Side-chain changes in a minibinder directed at an ABC transporter ATPase

The target was an ABC transporter ATPase from Flavobacteriales, possibly a single domain of it.

Target sequence: MKVAFDKLPLEAKVWMYQTNSFITSEMESRINQFGDEFLMNWESHGIPVEGSIDVLKGHFIRIAAFTDEPSMCGRAQDAQVNLVKQLEVDLHIQLMDRLLLAFQGLEELNFVEMSNVADGINSGSIKAETVFYNNLVGSKEEFVAAWEVSASSSWLDRFF

Starting minibinder sequence: MSEEKSEEEKREEEYERQEELFFQFFVDLIYKEIRKKKKLTAEDILDYAAQIEDFLERLPVSSEFKEKLKKKYMKRFLKEVEKKLKKQ

This is the structural model for those sequences.
Amino acid sequence: MKVAFDKLPLEAKVWMYQTNSFITSEMESRINQFGDEFLMNWESHGIPVEGSIDVLKGHFIRIAAFTDEPSMCGRAQDAQVNLVKQLEVDLHIQLMDRLLLAFQGLEELNFVEMSNVADGINSGSIKAETVFYNNLVGSKEEFVAAWEVSASSSWLDRFF
Amino acid sequence: MSEEKSEEEKREEEYERQEELFFQFFVDLIYKEIRKKKKLTAEDILDYAAQIEDFLERLPVSSEFKEKLKKKYMKRFLKEVEKKLKKQ
Repeated sequence: MKVAFDKLPLEAKVWMYQTNSFITSEMESRINQFGDEFLMNWESHGIPVEGSIDVLKGHFIRIAAFTDEPSMCGRAQDAQVNLVKQLEVDLHIQLMDRLLLAFQGLEELNFVEMSNVADGINSGSIKAETVFYNNLVGSKEEFVAAWEVSASSSWLDRFF
Repeated sequence: MSEEKSEEEKREEEYERQEELFFQFFVDLIYKEIRKKKKLTAEDILDYAAQIEDFLERLPVSSEFKEKLKKKYMKRFLKEVEKKLKKQ
């Protein structure tokens, strides 16, 4: 069941996906079309999932979900992963490259391979105050508080 | 693999490999912290185990693959804990 992100409770689950390809307005329209159909049929233990699917900053897809049950079932979680895999195929983009980290540059996002992060920090190209997009946030509360944060305010703090 | 894999199977295996490398990267940071602690307490052990499980749960992979990773990496975690406890 489609519910605007603003209307979801703070405990709603969140999954963040990113691509280093730019998501055009035409691609976003297709994401919204697939997303609306998915949200219409999304269930956990036979109970409709209240959810939203949004494109952010031309590079991210935020999927959010809420149910009244204590926990969401594994099939419901797998269903949104399968939607994202379908979007990759249909749009010809990668949304699941976990080894690619996004940082805010001057006017655009800078995507850094995980293997290069330590060198970037040692050289000063990635600083403690550099804005990092922490796609490991797992709830609406965490997304609002900690998705777009300084690198040192994220799990990357261990490098500084 | 005795037979040729479909393109879809190869993509799924590569995706799972990338997610495991990411998970392993995080778990290795936890091991470094354990080795640096002056004294590892029972509360620390429970907290680190919870952090590893929480990170794993956040991965956008199948429940089956998550169970596979949990068994593998919790076994390794317990070995690291045992090594630390014997030294302190």

All structures and effects on binding were predicted by computation rather than measured.

The first trial combined p.Glu33Trp and p.Arg58Tyr, and the variant was predicted to be strongly affinity-lowering relative to the reference, the best design so far. The binder's Glu33 had formed a salt bridge with target Arg158, while its Arg58 had paired with target Glu142 and hydrogen-bonded to the backbone of Leu136. Uncharged aromatic rings could preserve neither ion pair, but no reliable complex emerged to show which loss mattered.

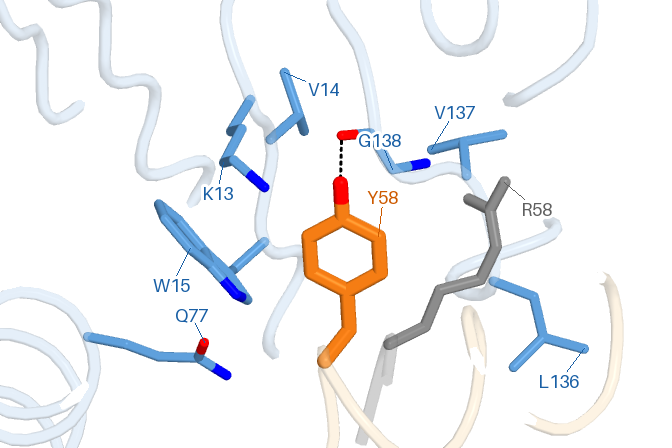
Binder change p.Arg58Tyr near target Leu136, Val137 and Gly138, with the old side chain gray, the new one orange and target residues blue. These views use one predicted model apiece and draw its polar contacts as dashes; the discussion ignores those that don't recur across predictions.

With p.Leu21Glu, p.Phe22Leu and p.Phe77Tyr in the second trial, affinity was expected to hold steady. Glu21 still lay against target Leu99. The smaller Leu22 kept target Met114 and Trp155 but no longer reached Arg98 or Leu136, and neither residue at binder position 77 made a lasting contact. The reference was retained.

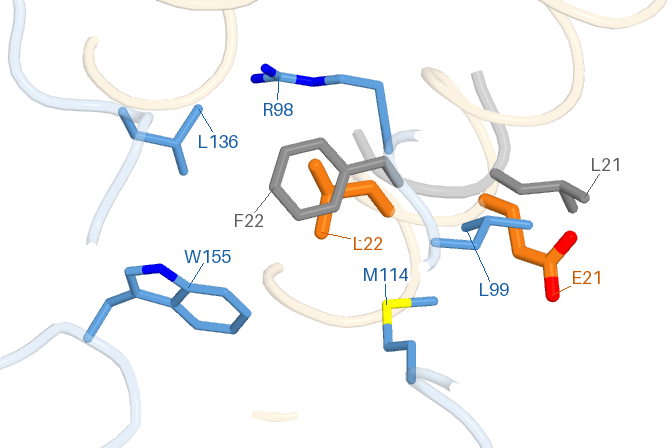
Changes p.Phe22Leu and p.Leu21Glu beside target Arg98, Leu99, Met114, Leu136 and Trp155.

For the third trial, p.Tyr15Phe with p.Phe22Leu and p.Phe25Tyr, the forecast was much worse binding. The binder's Tyr15 had rested on target Lys85 and Met96, and its Phe25 on Met114, Trp155 and Phe159. The variant could not be placed with confidence, so the effects of removing one hydroxyl, adding another and shrinking residue 22 remained entangled.

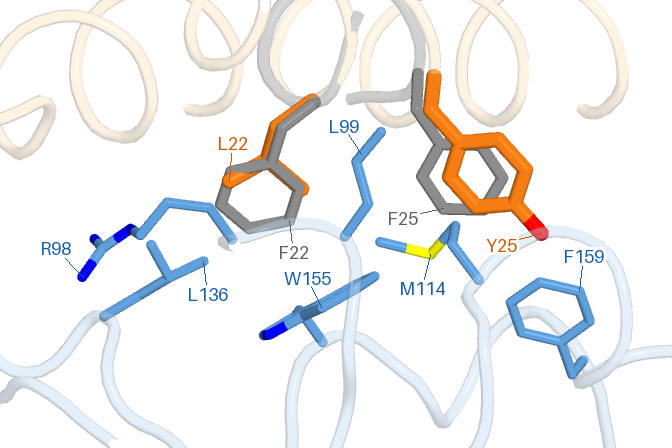
Changes p.Phe22Leu and p.Phe25Tyr near target Met114, Leu136, Trp155 and Phe159.

Carrying p.Arg11Met, p.Phe22Met and p.Glu33Asp in the fourth trial, the binder formed a weaker predicted interaction than the reference. Its Arg11 had only grazed target Lys85 and Val89. Methionine replaced a rigid ring at position 22 with a flexible chain, and the shorter Asp33 may have struggled to reach target Arg158, though there was no dependable model to test either idea.

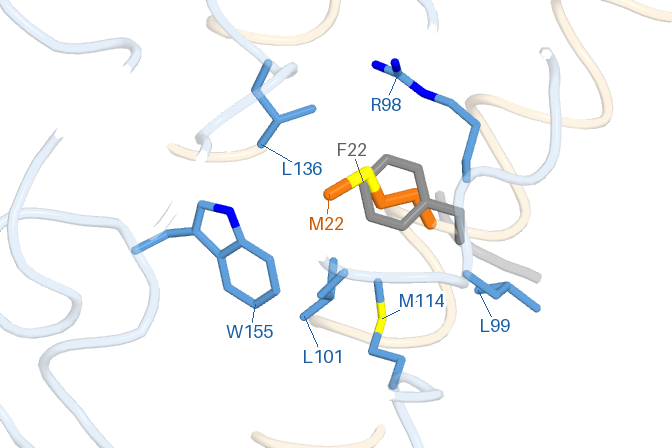
Change p.Phe22Met among target Arg98, Met114, Leu136 and Trp155.

In the fifth trial, the binder with p.Phe25Tyr alone was expected to bind about as avidly as the reference. The ring stayed on target Met114 but exchanged Trp155 and Phe159 for Leu99 and Ser115. This site apparently had room for a hydroxyl, although the change was not adopted.

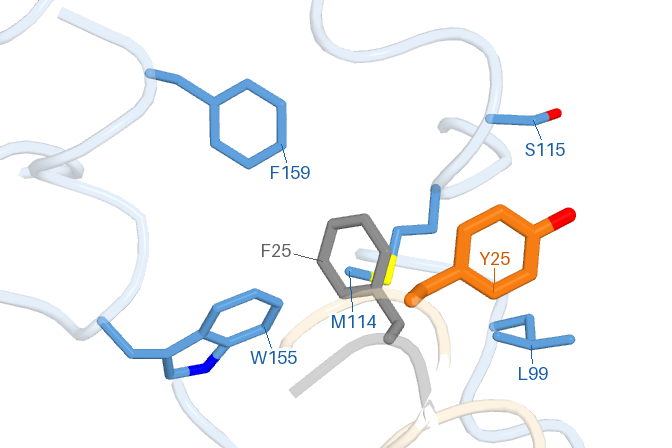
Change p.Phe25Tyr with target Leu99, Met114, Ser115, Trp155 and Phe159.

In the sixth trial's variant, p.Glu33Trp with p.Arg58Tyr and p.Lys66His, the computed association was far weaker than in the reference. The binder's Lys66, in the third helix, had scarcely met target Gln77. Replacing it did not rescue the aromatic pair from the first trial, and again no credible binding arrangement was found.

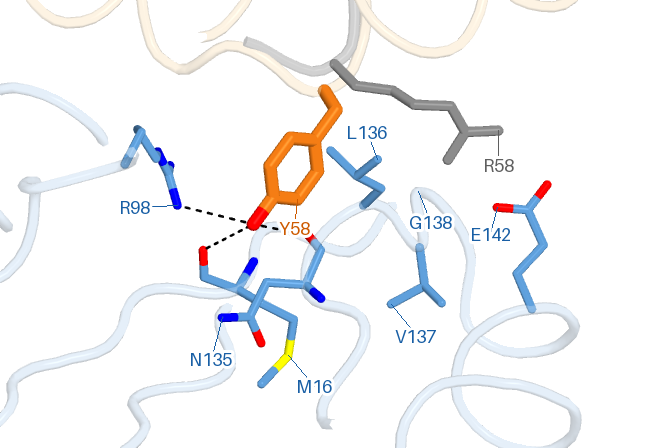
Change p.Arg58Tyr near target Leu136, Val137, Gly138 and Glu142.

The seventh trial's combination of p.Ile30Gln, p.Glu33Gln and p.Arg58His was predicted to be affinity-lowering. The binder's Ile30 had only brushed target Arg158. Gln33 kept the length of glutamate without its charge, and His58 was shorter than arginine and probably neutral. Both salt bridges were presumably forfeited, but the position of the binder was too uncertain to confirm this.

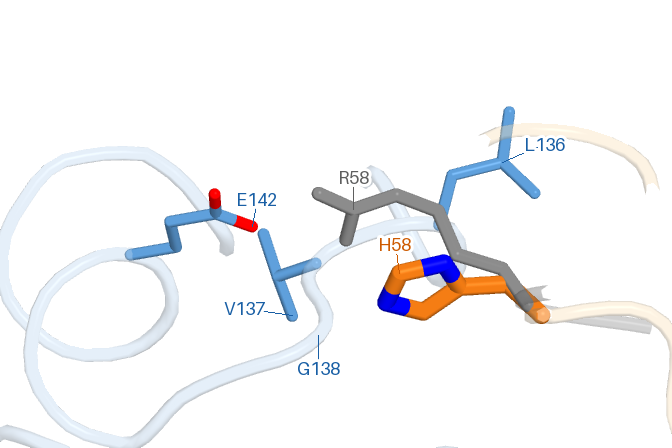
Change p.Arg58His, with the variant laid onto the earlier design's pose, beside target Leu136 and Glu142.

With p.Glu19Asn alone in the eighth trial, predicted affinity rose. The binder's Glu19, in the first helix, had formed a salt bridge with target Arg98, whereas Asn19 lay against that arginine without one. The contacts did not explain the gain, though a small neutral amide might cost less to strip of water than a carboxylate. This variant became the reference.

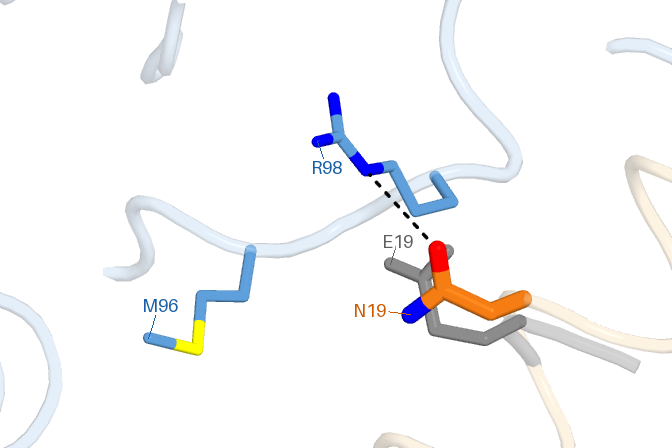
Change p.Glu19Asn next to target Met96 and Arg98.

The outlook for the ninth trial, which joined p.Phe22Leu, p.Phe25Tyr, p.Pro60Asp and p.Ser63Asp, was better binding. Leu22 settled on target Leu136 and Trp155, and Tyr25 on Met114 and Phe159. In the binder's loop, Pro60 had leaned on target Tyr17 and Arg98, and Asp60 now hydrogen-bonded to Tyr17, which a proline side chain cannot do. Asp63 lost the serine's faint contact with target Gly74. Elsewhere, binder Arg11 gained a salt bridge to target Glu88, while binder Glu12 lost its bridge to Lys85. No single change could be credited, and all four were carried forward.

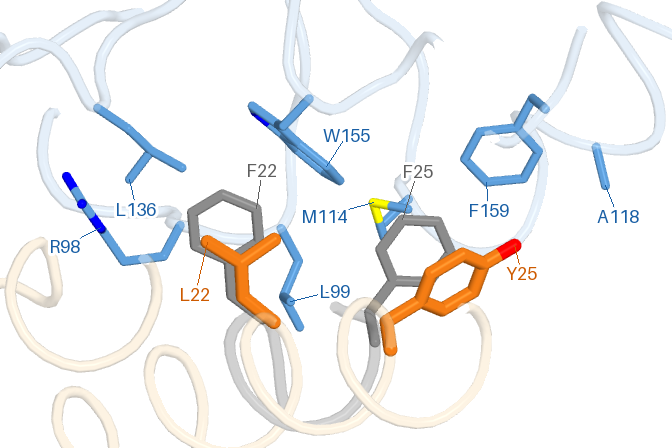
Changes p.Phe22Leu and p.Phe25Tyr against target Met114, Leu136, Trp155 and Phe159.

Carrying p.Arg11Gly and p.Tyr15Phe in the tenth trial, the binder formed a weaker modelled interaction than the reference. Glycine gave up the salt bridge with target Glu88 and may also have loosened the first helix. Phe15 kept target Met96 and Arg98 and added Tyr17 and Val81, but binder Glu12 came close to the like-charged target Asp78, and binder Leu22 left Trp155. Broader contact at one position apparently did not offset these costs.

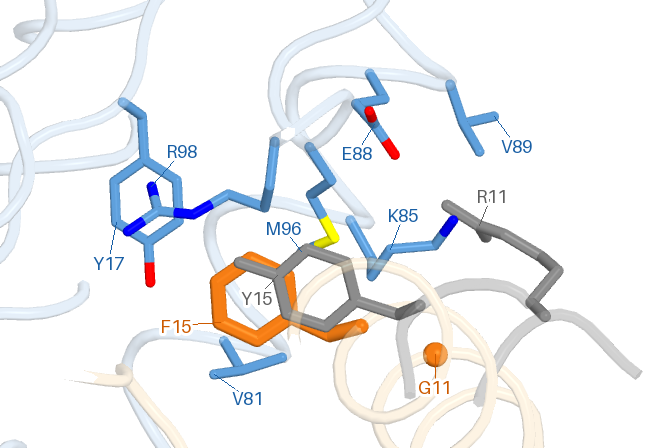
Changes p.Tyr15Phe and p.Arg11Gly near target Tyr17, Val81, Glu88, Met96 and Arg98.

In the eleventh trial, the binder with p.Tyr15Gln was expected to bind far less avidly than the reference. Tyrosine had covered target Met96 and Arg98, whereas glutamine reached only Met96. The binder's Arg11 lost target Glu88, and its Asp60 traded the hydrogen bond to Tyr17 for a salt bridge with Arg98. This isolated change suggested that the broad, flat tyrosine helped to hold the surrounding interface in register.

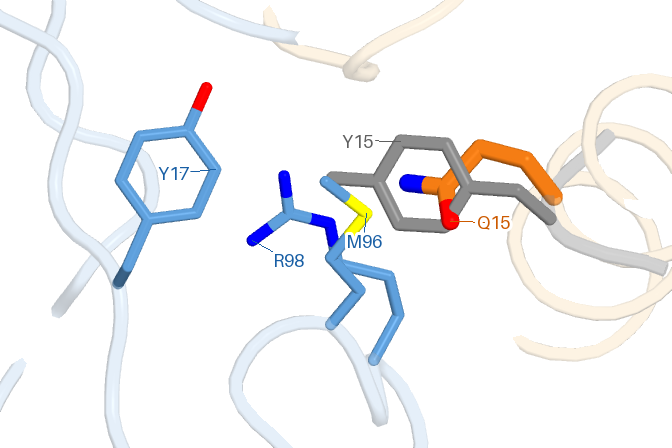
Change p.Tyr15Gln beside target Tyr17, Met96 and Arg98.

In the twelfth trial's variant, p.Arg11Lys with p.Asn19Glu and p.Asp63Ser, the predicted association was much weaker than in the reference. Despite its charge, Lys11 did not keep the bridge to target Glu88. Asn19, by then hydrogen-bonded to target Arg98, gave way to a glutamate that restored the old salt bridge, while binder Gln18 lost its hold on Arg98. Position 63 stayed clear of the target. The result agreed with the earlier preference for Asn19, although Lys11 may have contributed.

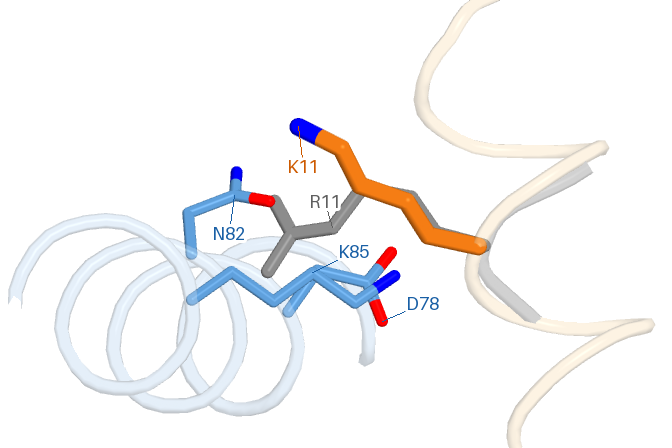
Change p.Arg11Lys, with the old binder laid onto the new pose, near target Asp78, Asn82 and Lys85.

The thirteenth trial's pairing of p.Glu12Leu and p.Gln24Gly was predicted to be affinity-enhancing. Glu12 had only skimmed target Lys85, Leu12 lightly touched Val81, Asn82 and Met96, and position 24 made no persistent contact in either form. Binder Arg11, however, now lay on target Met96 and hydrogen-bonded to its backbone, so the benefit may have been indirect. Both changes entered the reference.

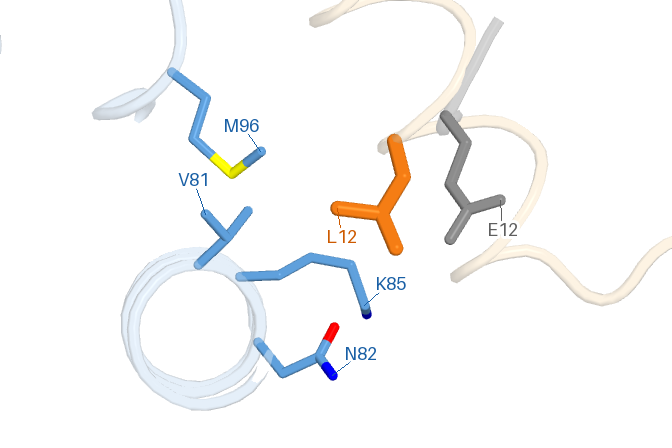
Change p.Glu12Leu near target Val81, Asn82, Lys85 and Met96.

With p.Leu29Ala, p.Gln51Asp and p.Arg58Ala in the fourteenth trial, computed affinity rose. Ala29 kept target Phe159 but released Arg158, and in the second helix Asp51 turned a hydrogen bond with Arg158 into a salt bridge. Binder Phe26 also gained contact with target Trp155. Ala58 still touched target Leu136 but had neither the backbone hydrogen bond nor the bridge to Glu142. Arg58 was thus dispensable in this setting, hinting that the earlier losses arose from altering Glu33 or from placing a ring at position 58. All three changes were kept.

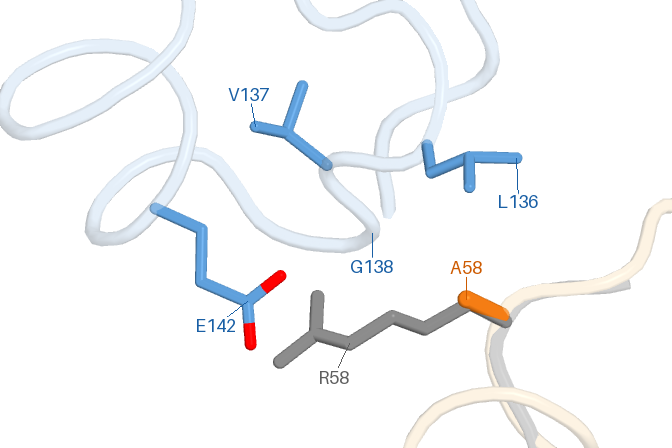
Change p.Arg58Ala beside target Leu136, Val137, Gly138 and Glu142.

For the fifteenth trial, p.Leu21Ile, the prediction was essentially no change in binding. Both isomers rested on target Leu99, as glutamate had, suggesting a tolerant position. The reference was retained.

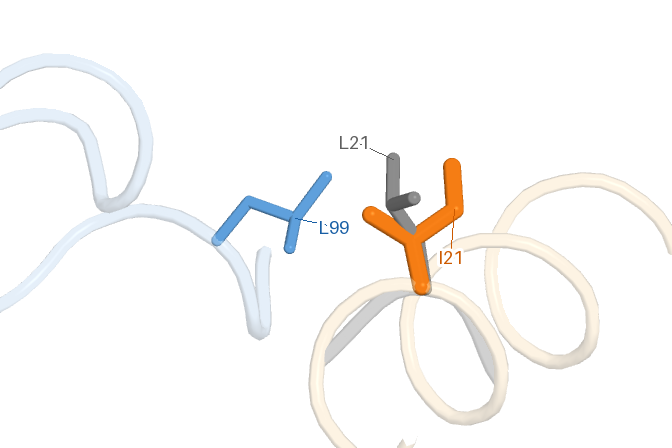
Change p.Leu21Ile against target Leu99.

The best design overall came from the fourteenth trial and was predicted to bind far better than the starting one, with a confidently modelled interface. It carried p.Glu12Leu, p.Glu19Asn, p.Phe22Leu, p.Gln24Gly, p.Phe25Tyr, p.Leu29Ala, p.Gln51Asp, p.Arg58Ala, p.Pro60Asp and p.Ser63Asp.

Final minibinder sequence: MSEEKSEEEKRLEEYERQNELLFGYFVDAIYKEIRKKKKLTAEDILDYAADIEDFLEALDVSDEFKEKLKKKYMKRFLKEVEKKLKKQ

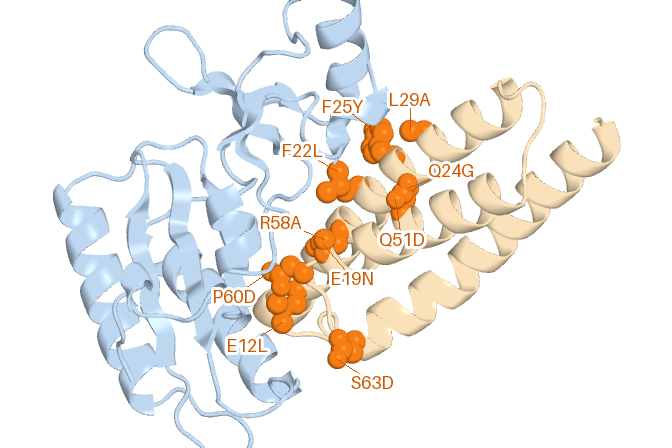
The whole final complex, with the target pale blue, the binder pale orange and side chains that differ from the start as orange spheres.

The predictions favored a hydrophobic center, with binder Leu22, Tyr25, Phe26, Ala29 and Phe55 covering target Met114, Leu136, Trp155 and Phe159. Around it they favored complementary polar groups: binder Glu33 and Asp51 at target Arg158, binder Arg11 at target Glu88 and the Met96 backbone, and binder Asp60 at target Tyr17, Gln80 and Arg98. The clearest evidence, from single changes, supported tyrosine over glutamine at binder position 15, against target Met96 and Arg98, and asparagine over glutamate at position 19, so not every available salt bridge was worth making. Position 21 was permissive, and alanine sufficed at position 58. The predictions disfavored replacing Tyr15 and, less certainly because these changes always came with others, replacing Arg11 or Glu33 or putting a ring at position 58.